# Editing a minibinder against archaeal ribonuclease P protein component 1

Target, archaeal ribonuclease P protein component 1: MDMKHHSWLGRTLNVIDSSDVSLIGMKGLVLDETRETIVISHDEQTKTLGKQAIRFTVDDSKVINGSLVRQRAEDRINRNYKEDAE

Starting binder, 75 residues: GPLPPKLLVALYEEDGEFWINVVLIEKLNVTQKYVKVPKKDILKKGKKIEKEYLKKFPEIKDVRFRVENFKKVLQ

Here is the predicted structure of the unmutated complex.
Amino acid sequence: MDMKHHSWLGRTLNVIDSSDVSLIGMKGLVLDETRETIVISHDEQTKTLGKQAIRFTVDDSKVINGSLVRQRAEDRINRNYKEDAE
Amino acid sequence: GPLPPKLLVALYEEDGEFWINVVLIEKLNVTQKYVKVPKKDILKKGKKIEKEYLKKFPEIKDVRFRVENFKKVLQ
Repeated sequence: MDMKHHSWLGRTLNVIDSSDVSLIGMKGLVLDETRETIVISHDEQTKTLGKQAIRFTVDDSKVINGSLVRQRAEDRINRNYKEDAE
Repeated sequence: GPLPPKLLVALYEEDGEFWINVVLIEKLNVTQKYVKVPKKDILKKGKKIEKEYLKKFPEIKDVRFRVENFKKVLQ
């Protein structure tokens, strides 16, 4: 399932890869999203993840490259949304 | 910092079926429900659900109504 154009709120995010190795394997429920970040609930705490630093799944989806989805949630969910280039 | 409470009502299609995802976020608590709805009724049902939640939870100021990947349903 491709979750790139769905809302991620309330769904489980799992960090598959990151430039910050301490983030790999981090998993939590999505609480918020901004243009550049995703906020998750992890270990009873909020964690703010930079989209540019992670590749992740949402509810066991196809892997999403966070650097390619750096836009506001409402703009990403629109079917006319285009990914940022590498 | 504390997150303000939010409500998401998201209308989506999966495998030819139409769904409404209702998400209430209060600090770290997430309540999520999926409601299967006929395509022709999904907008009306979604708006009804949104109104019902706002009556129950009047403190919510962050309300999001999303159509995910099928804008034609809203015509």

The binder meets the target with four strands and neighbouring loops. At the centre, binder Leu8 and Ile25 cover target Ser7, Leu9 and Leu31, while binder Lys6 and Arg64 form salt bridges with target Asp32. To one side, binder Leu28 and Val30 lie against the target's strand region. To the other, the binder reaches the target's N-terminal loop around His6 and a helix bearing Glu74 and Ile77.

All structures and binding effects described here are computed predictions, not measurements. Each round edits the template, the best design so far, and edited residues always belong to the binder.

## Round 1: Leu3 to Gly and Glu68 to Arg

In the starting template, Leu3 rests on target Leu31, while Glu68 hydrogen-bonds to target His6 and the Ser7 backbone and touches target Ile77. Changing them to Gly and Arg is predicted to impair binding severely. The variant has no reliable placement on the target. Either the lost leucine contact or the charge reversal could be responsible.

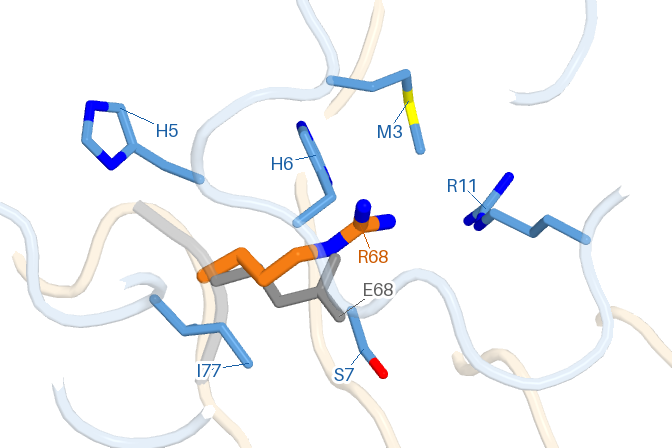
Glu68 to Arg overlaid on the template's pose, with the old side chain gray, the new one orange and target residues, including His6, Ser7 and Ile77, blue. Only one of the repeated predictions is pictured each time, with dashes for its possible hydrogen bonds; the text goes by what most predictions agree on, which may be fewer bonds.

## Round 2: Val30 to Trp

Val30, on the third strand, sits against target Gly10 and Leu29. With Trp here, the design ranks far lower, and its bound arrangement is uncertain. A glycine lets a partner come close to the target backbone, so there may be too little room for an indole ring.

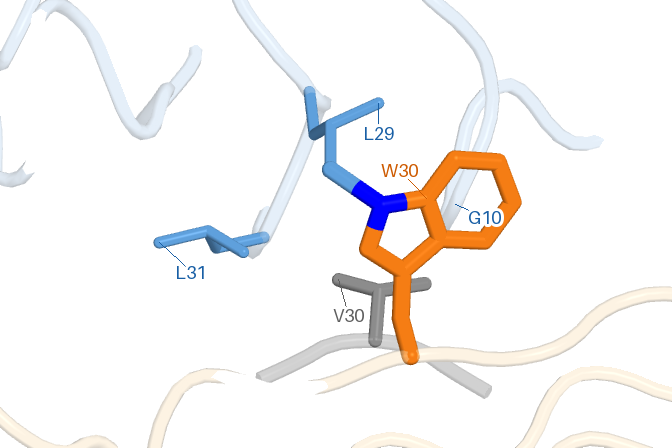
Val30 to Trp beside target Gly10, Leu29 and Leu31.

## Round 3: Asn69 to Asp

Asn69 is a loop residue touching target His5. Replacing it with Asp is expected to hurt binding badly, and no dependable model of the complex emerges. The side chains are nearly the same size, which points to the added charge or the lost amide hydrogen-bond donor as the cause.

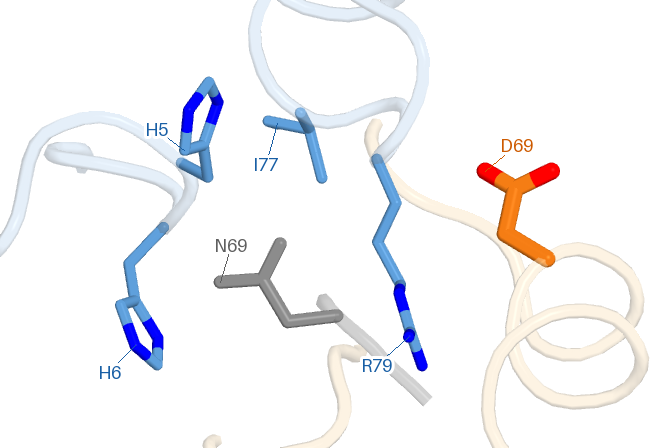
Asn69 to Asp overlaid on the template's pose, near target His5, His6, Ile77 and Arg79.

## Round 4: Arg66 to Tyr

Arg66, on the fourth strand, forms a salt bridge with target Glu74 and leans on target Ile77. The Tyr variant is predicted to bind much more tightly and becomes the template.

The tyrosine lies against target Ser7, Glu74 and Ile77, and the binder shifts. Its Lys6 gains a hydrogen bond to the backbone of target Leu31, while its Tyr12 and Glu68 stop packing against target His6 and Ser7, respectively. A broad, rigid ring spanning the target's loop and helix seems worth more than the flexible salt bridge.

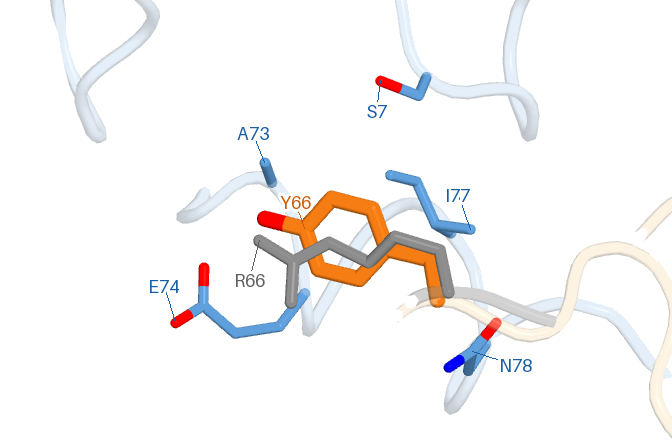
Arg66 to Tyr among target Ser7, Glu74 and Ile77.

## Round 5: Lys6 to Arg and Ile25 to Phe

Lys6, on the first strand, bonds to target Asp32 and the Leu31 backbone. Ile25, on the second, covers target Leu9 and Leu31. Introducing Arg and Phe together ranks far below the template and leaves the binding mode unresolved. Both edits keep the general chemistry but add bulk near target Leu31, so crowding by either is plausible.

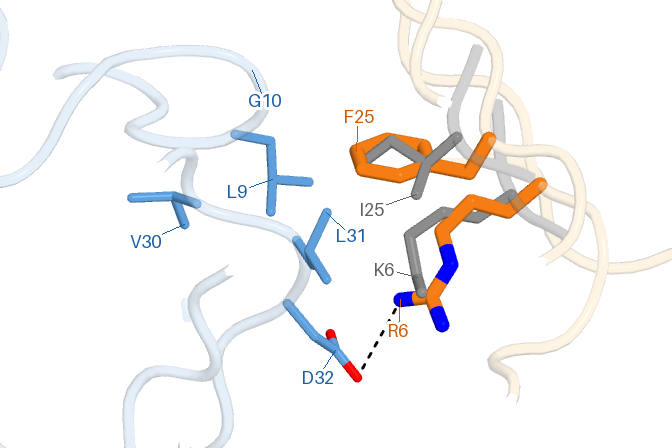
Lys6 to Arg and Ile25 to Phe facing target Leu9, Leu31 and Asp32.

## Round 6: Tyr66 to Leu

Tyr66 spans target Ser7, Glu74 and Ile77. Leu in its place is predicted to weaken binding sharply. No trustworthy complex is available to inspect, but hydrophobicity alone appears insufficient: leucine lacks the reach, flat face and hydroxyl of tyrosine.

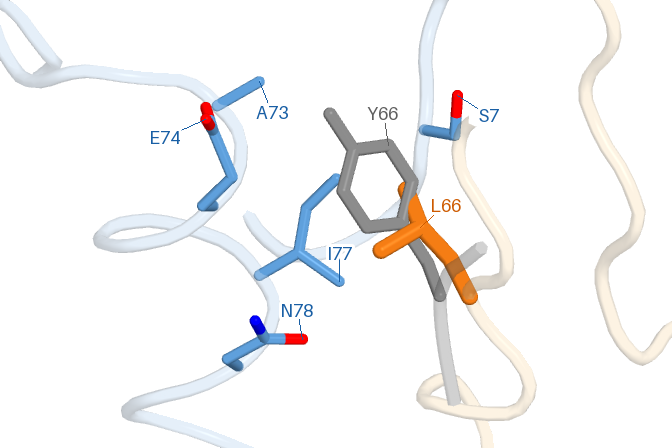
Tyr66 to Leu near target Ser7, Glu74 and Ile77.

## Round 7: Asn21 to Gln

Asn21, on the second strand, only grazes target Leu9 and Arg11. Lengthening it to Gln leaves the ranking about the same, so the template keeps Asn. The new amide is just as loosely engaged, which probably explains the indifference. Elsewhere, binder Gln32 gains packing and a hydrogen bond with the backbone of target Gly10, without evident benefit.

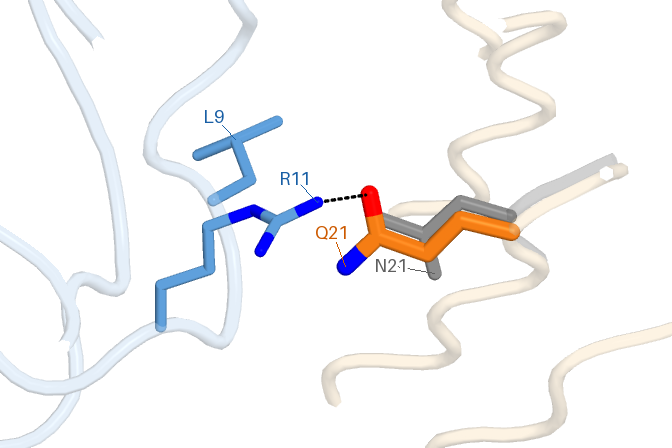
Asn21 to Gln beside target Leu9 and Arg11.

## Round 8: Lys6 to Ile and Glu68 to Val

Lys6 holds its salt bridge with target Asp32 and its hydrogen bond to the target Leu31 backbone, while Glu68 bonds to target His6 and the Ser7 backbone. Swapping them for Ile and Val is expected to help binding, and both edits enter the template.

Those polar bonds disappear, but Ile6 still touches target Asp32, and Val68 target His6. Binder Tyr12 regains target His6 and binder Gln32 bonds to the target Gly10 backbone, while binder Leu3 and Tyr66 lose target Leu31 and Ser7, respectively. Perhaps the old bonds did not repay the cost of stripping water from charged groups. Neither edit can be credited alone.

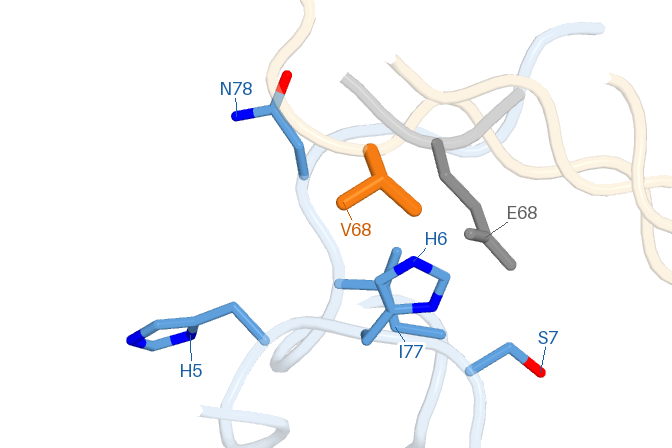
Glu68 to Val near target His5, His6, Ser7 and Ile77.

## Round 9: Ala10 to Glu

Ala10, on the first strand, makes no lasting contact with the target. Glu here is predicted to improve binding and is carried forward.

Glu10 lies against target His6 and Ser7, hydrogen-bonding to the histidine and the serine backbone. These are the partners binder Glu68 once held, so the gain probably comes from satisfying them again from a different position. Binder Tyr12 and Tyr66 also pick up target Met1 and Ser7, respectively, while binder Leu28 leaves target Thr46 and binder Gln32 loses its hydrogen bond.

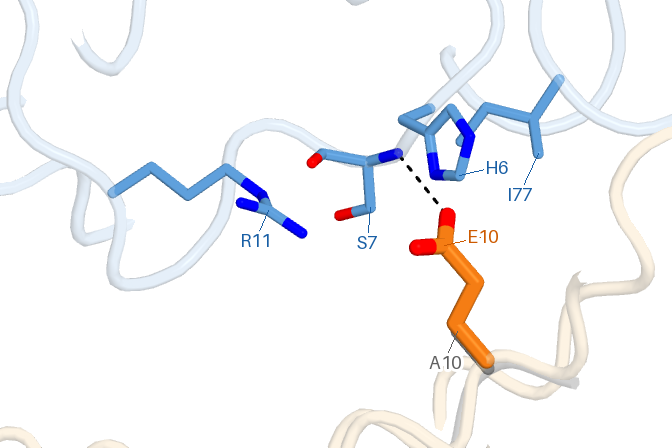
Ala10 to Glu with target His6, Ser7, Arg11 and Ile77.

## Round 10: Tyr12 to Phe

Tyr12, further along the first strand, rests against target Met1 and His6. Removing its hydroxyl to give Phe makes little difference to predicted binding, and Tyr stays. Phe keeps the same partners, suggesting that the ring does the work.

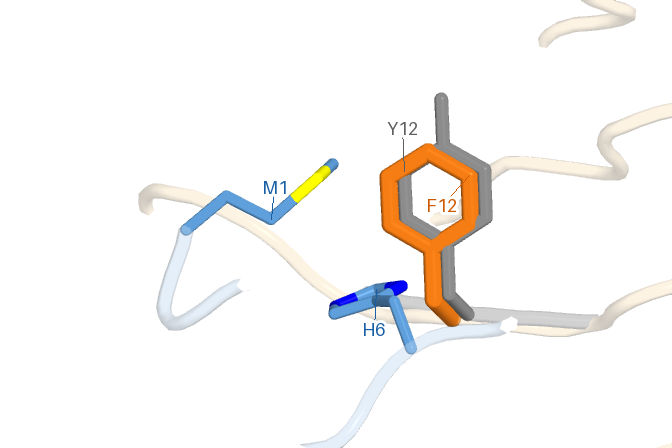
Tyr12 to Phe against target Met1 and His6.

## Round 11: Tyr66 to Gln

In the current template, Tyr66 again touches target Ser7, Glu74 and Ile77. The Gln variant ranks far lower. Only the contact with target Ile77 survives, so a flexible amide apparently cannot fill the space between loop and helix as the ring does.

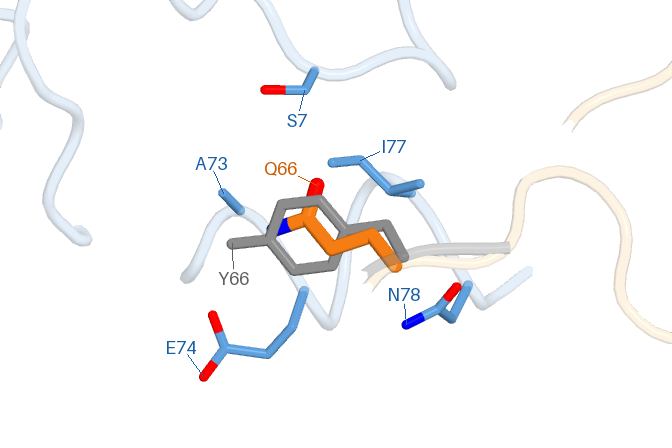
Tyr66 to Gln beside target Ser7, Glu74 and Ile77.

## Round 12: Val68 to Pro

Val68 contacts target His6 from the loop after the fourth strand. With Pro, the design is predicted to bind more weakly. Proline keeps that contact and adds target Ile77, but binder Tyr12 loses target Met1. Its constrained backbone may suit the loop poorly enough to outweigh the added packing.

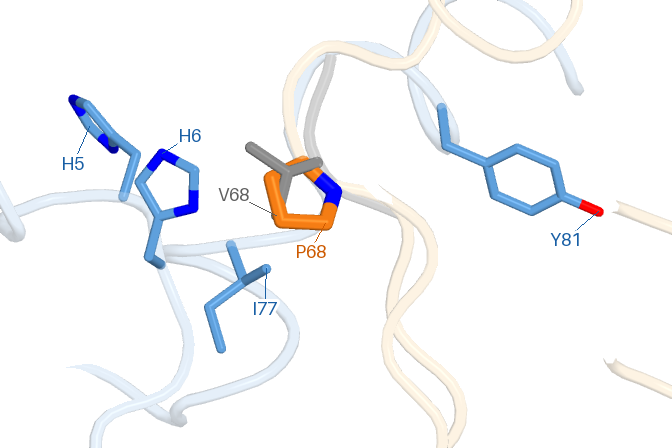
Val68 to Pro near target His5, His6, Ile77 and Tyr81.

## Round 13: Leu8 to Thr and Tyr66 to Arg

Leu8 covers target Ser7 and Leu9, and Tyr66 meets target Ser7, Glu74 and Ile77. The change to Thr and Arg is expected to hurt binding greatly, and the binder cannot be placed with confidence. Undoing the round 4 edit could account for this, so the effect of the smaller, more polar Thr8 remains unknown.

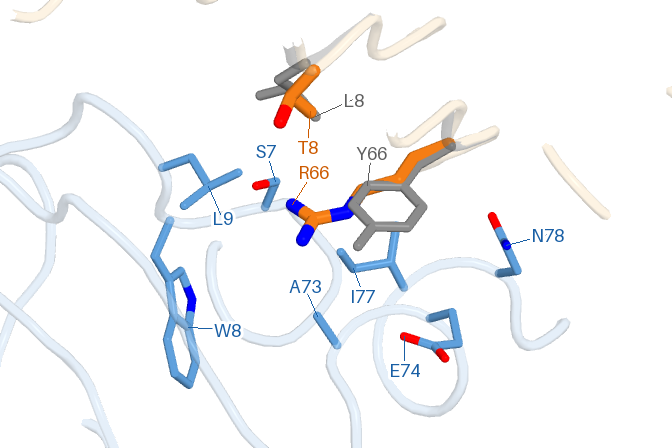
Leu8 to Thr and Tyr66 to Arg overlaid on the template's pose, with target Ser7, Leu9, Glu74 and Ile77.

## Round 14: Gly1 to Tyr and Tyr12 to Ile

Gly1 has no persistent partner, whereas Tyr12 lies on target Met1 and His6. The variant with Tyr1 and Ile12 falls far down the ranking. Tyr1 stays unengaged, Ile12 merely brushes target His6, and binder Glu10 loses its hold on that histidine. Losing the ring at position 12 is the likelier cause, although the edits are not tested separately.

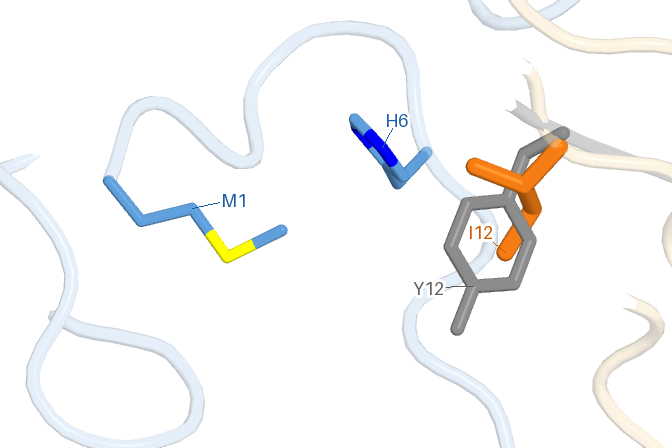
Tyr12 to Ile next to target Met1 and His6.

## Round 15: Ile6 to Trp and Asn21 to Tyr

Ile6 touches target Asp32, and Asn21 just reaches target Arg11. Enlarging them to Trp and Tyr is predicted to impair binding. Yet Trp6 contacts target Leu9 and Asp32, and Tyr21 rests on target Arg11 and hydrogen-bonds to the target Leu9 backbone. These richer contacts do not explain the result.

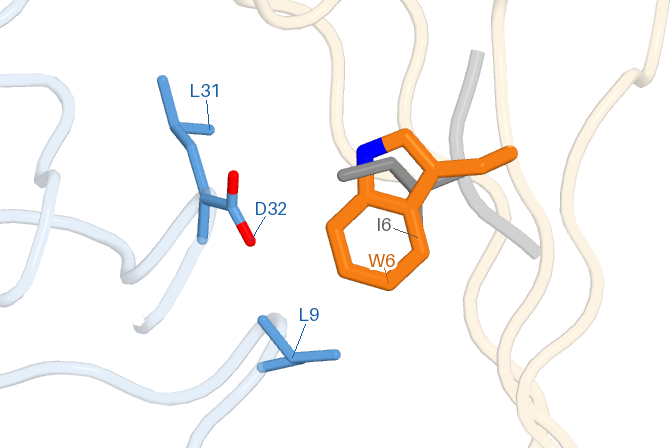
Ile6 to Trp facing target Leu9, Leu31 and Asp32.

## Round 16: Glu14 to Leu

Glu14 sits at the edge of the interface, in glancing contact with target Met1. The Leu variant ranks lower. Leucine finds no stable partner, though binder Val68 gains target His5. The acid may offer a longer-range attraction to the target's amino terminus, but the contacts alone do not settle this.

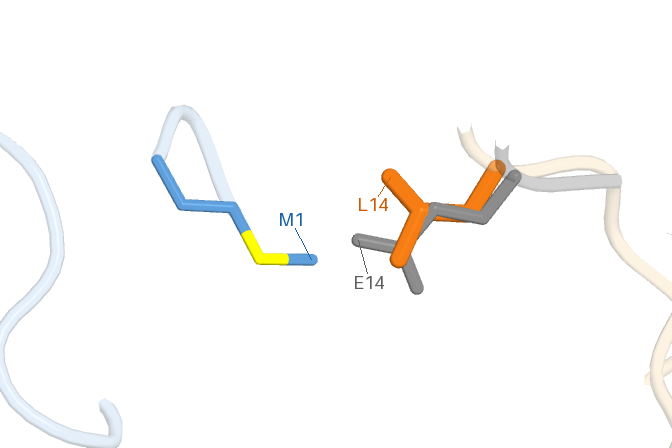
Glu14 to Leu near target Met1.

## Round 17: Val30 to Asp

Val30 still lies against target Gly10 and Leu29. The Asp variant is predicted to bind far more weakly. It retains both neighbours, while binder Lys71 gains target Asn80 and binder Tyr12 loses target Met1. The likely penalty is a carboxylate pressed against a nonpolar patch with nothing to balance its charge.

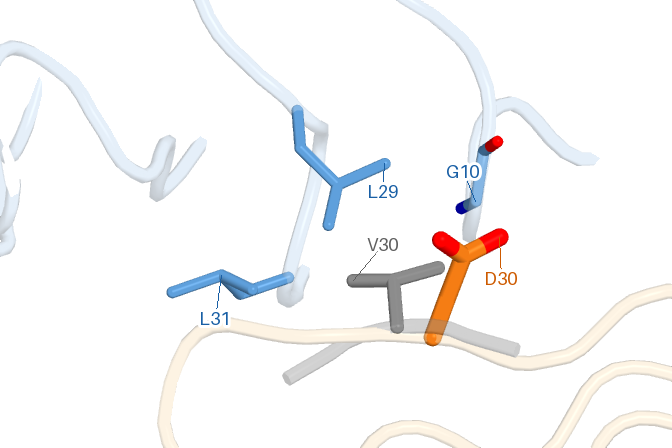
Val30 to Asp beside target Gly10, Leu29 and Leu31.

## Round 18: Glu10 to Asp and Leu28 to Val

Glu10 bonds to target His6 and the Ser7 backbone, and the loop residue Leu28 touches target Ser41 and Glu44. Shortening them to Asp and Val brings a large predicted loss of binding.

Asp10 only skims target Ser7, and Val28 moves to target Gln45. Binder Arg64 and Val68 gain target Leu9 and Ile77, respectively. Asp seems too short to make the glutamate's hydrogen bonds, though the loop edit may contribute too.

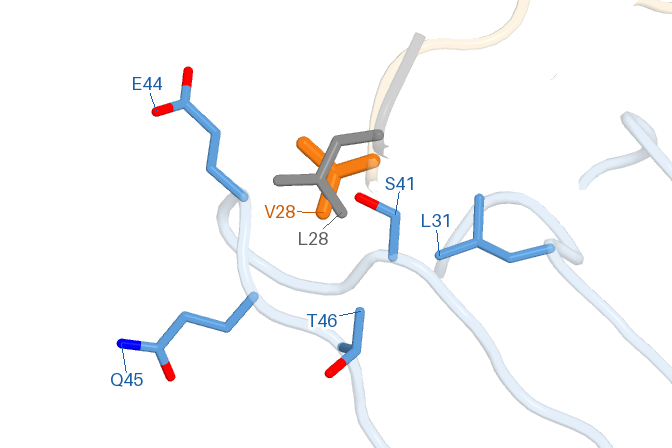
Leu28 to Val among target Ser41, Glu44, Gln45 and Thr46.

## Round 19: Leu8 to Ala

Leu8 sits centrally over target Ser7 and Leu9. Trimming it to Ala is expected to hurt binding. Alanine hardly reaches target Leu9, and the binder shifts. Its Glu10 trades the bonds to target His6 and the Ser7 backbone for one to the serine side chain, while its Leu3 and Tyr66 gain target Leu31 and Ala73, respectively. Leucine probably supplies packing and also keeps its neighbours aligned.

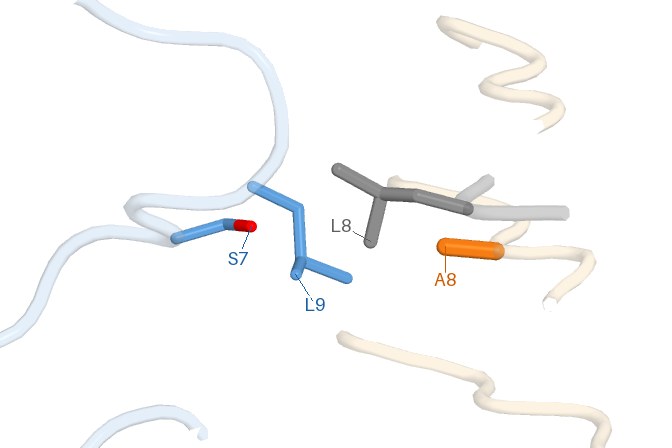
Leu8 to Ala opposite target Ser7 and Leu9.

## The final design

The highest-ranked design is the template from round 9, carrying Lys6 to Ile, Ala10 to Glu, Arg66 to Tyr and Glu68 to Val. It ranks far above the start, and its interface is modelled with confidence.

Final binder: GPLPPILLVELYEEDGEFWINVVLIEKLNVTQKYVKVPKKDILKKGKKIEKEYLKKFPEIKDVRFYVVNFKKVLQ

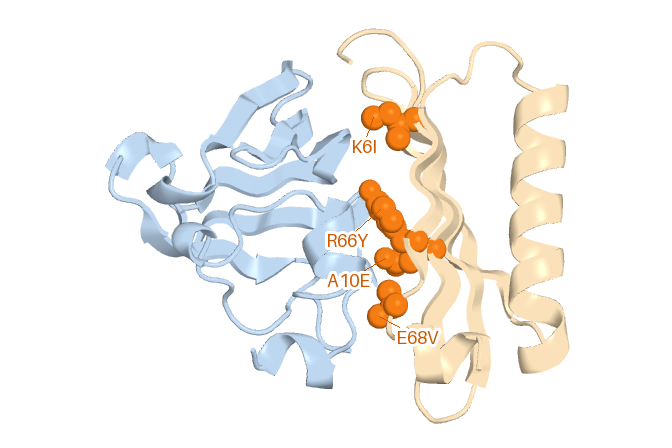
The whole final complex, with the target pale blue, the binder pale orange and side chains that differ from the start as orange spheres.

## What this target wants from a binder

The predictions favor a binder that grips the target's His6 to Leu9 stretch and the adjacent helix. At binder position 66, Tyr spans target Ser7, Glu74 and Ile77 and is strongly preferred to Arg, Leu or Gln. Along the binder's first strand, the preferences are Leu at 8 to cover target Ser7 and Leu9, Glu at 10 to reach target His6 and the Ser7 backbone, and Tyr or Phe at 12 against target Met1 and His6.

Around this core, the predictions favor moderately sized nonpolar side chains. Binder Val30 suits target Gly10 and Leu29 far better than Trp or Asp. Binder Ile6 and Val68 are supported as a pair, while its Ile25 and Leu28 are retained but never varied alone. The final model also has binder Arg64 paired with target Asp32, binder Tyr34 hydrogen-bonded to target Arg11, and the binder's Val67 backbone bonded to target Asn78, though no edit tests these.

At the binder's rim, position 21 accepts either Asn or Gln, but the predictions disfavor Leu at 14, Pro at 68 and Asp at 69. They also caution against adding bulk simply to gain contacts, since a variant can touch more of this target and still rank lower.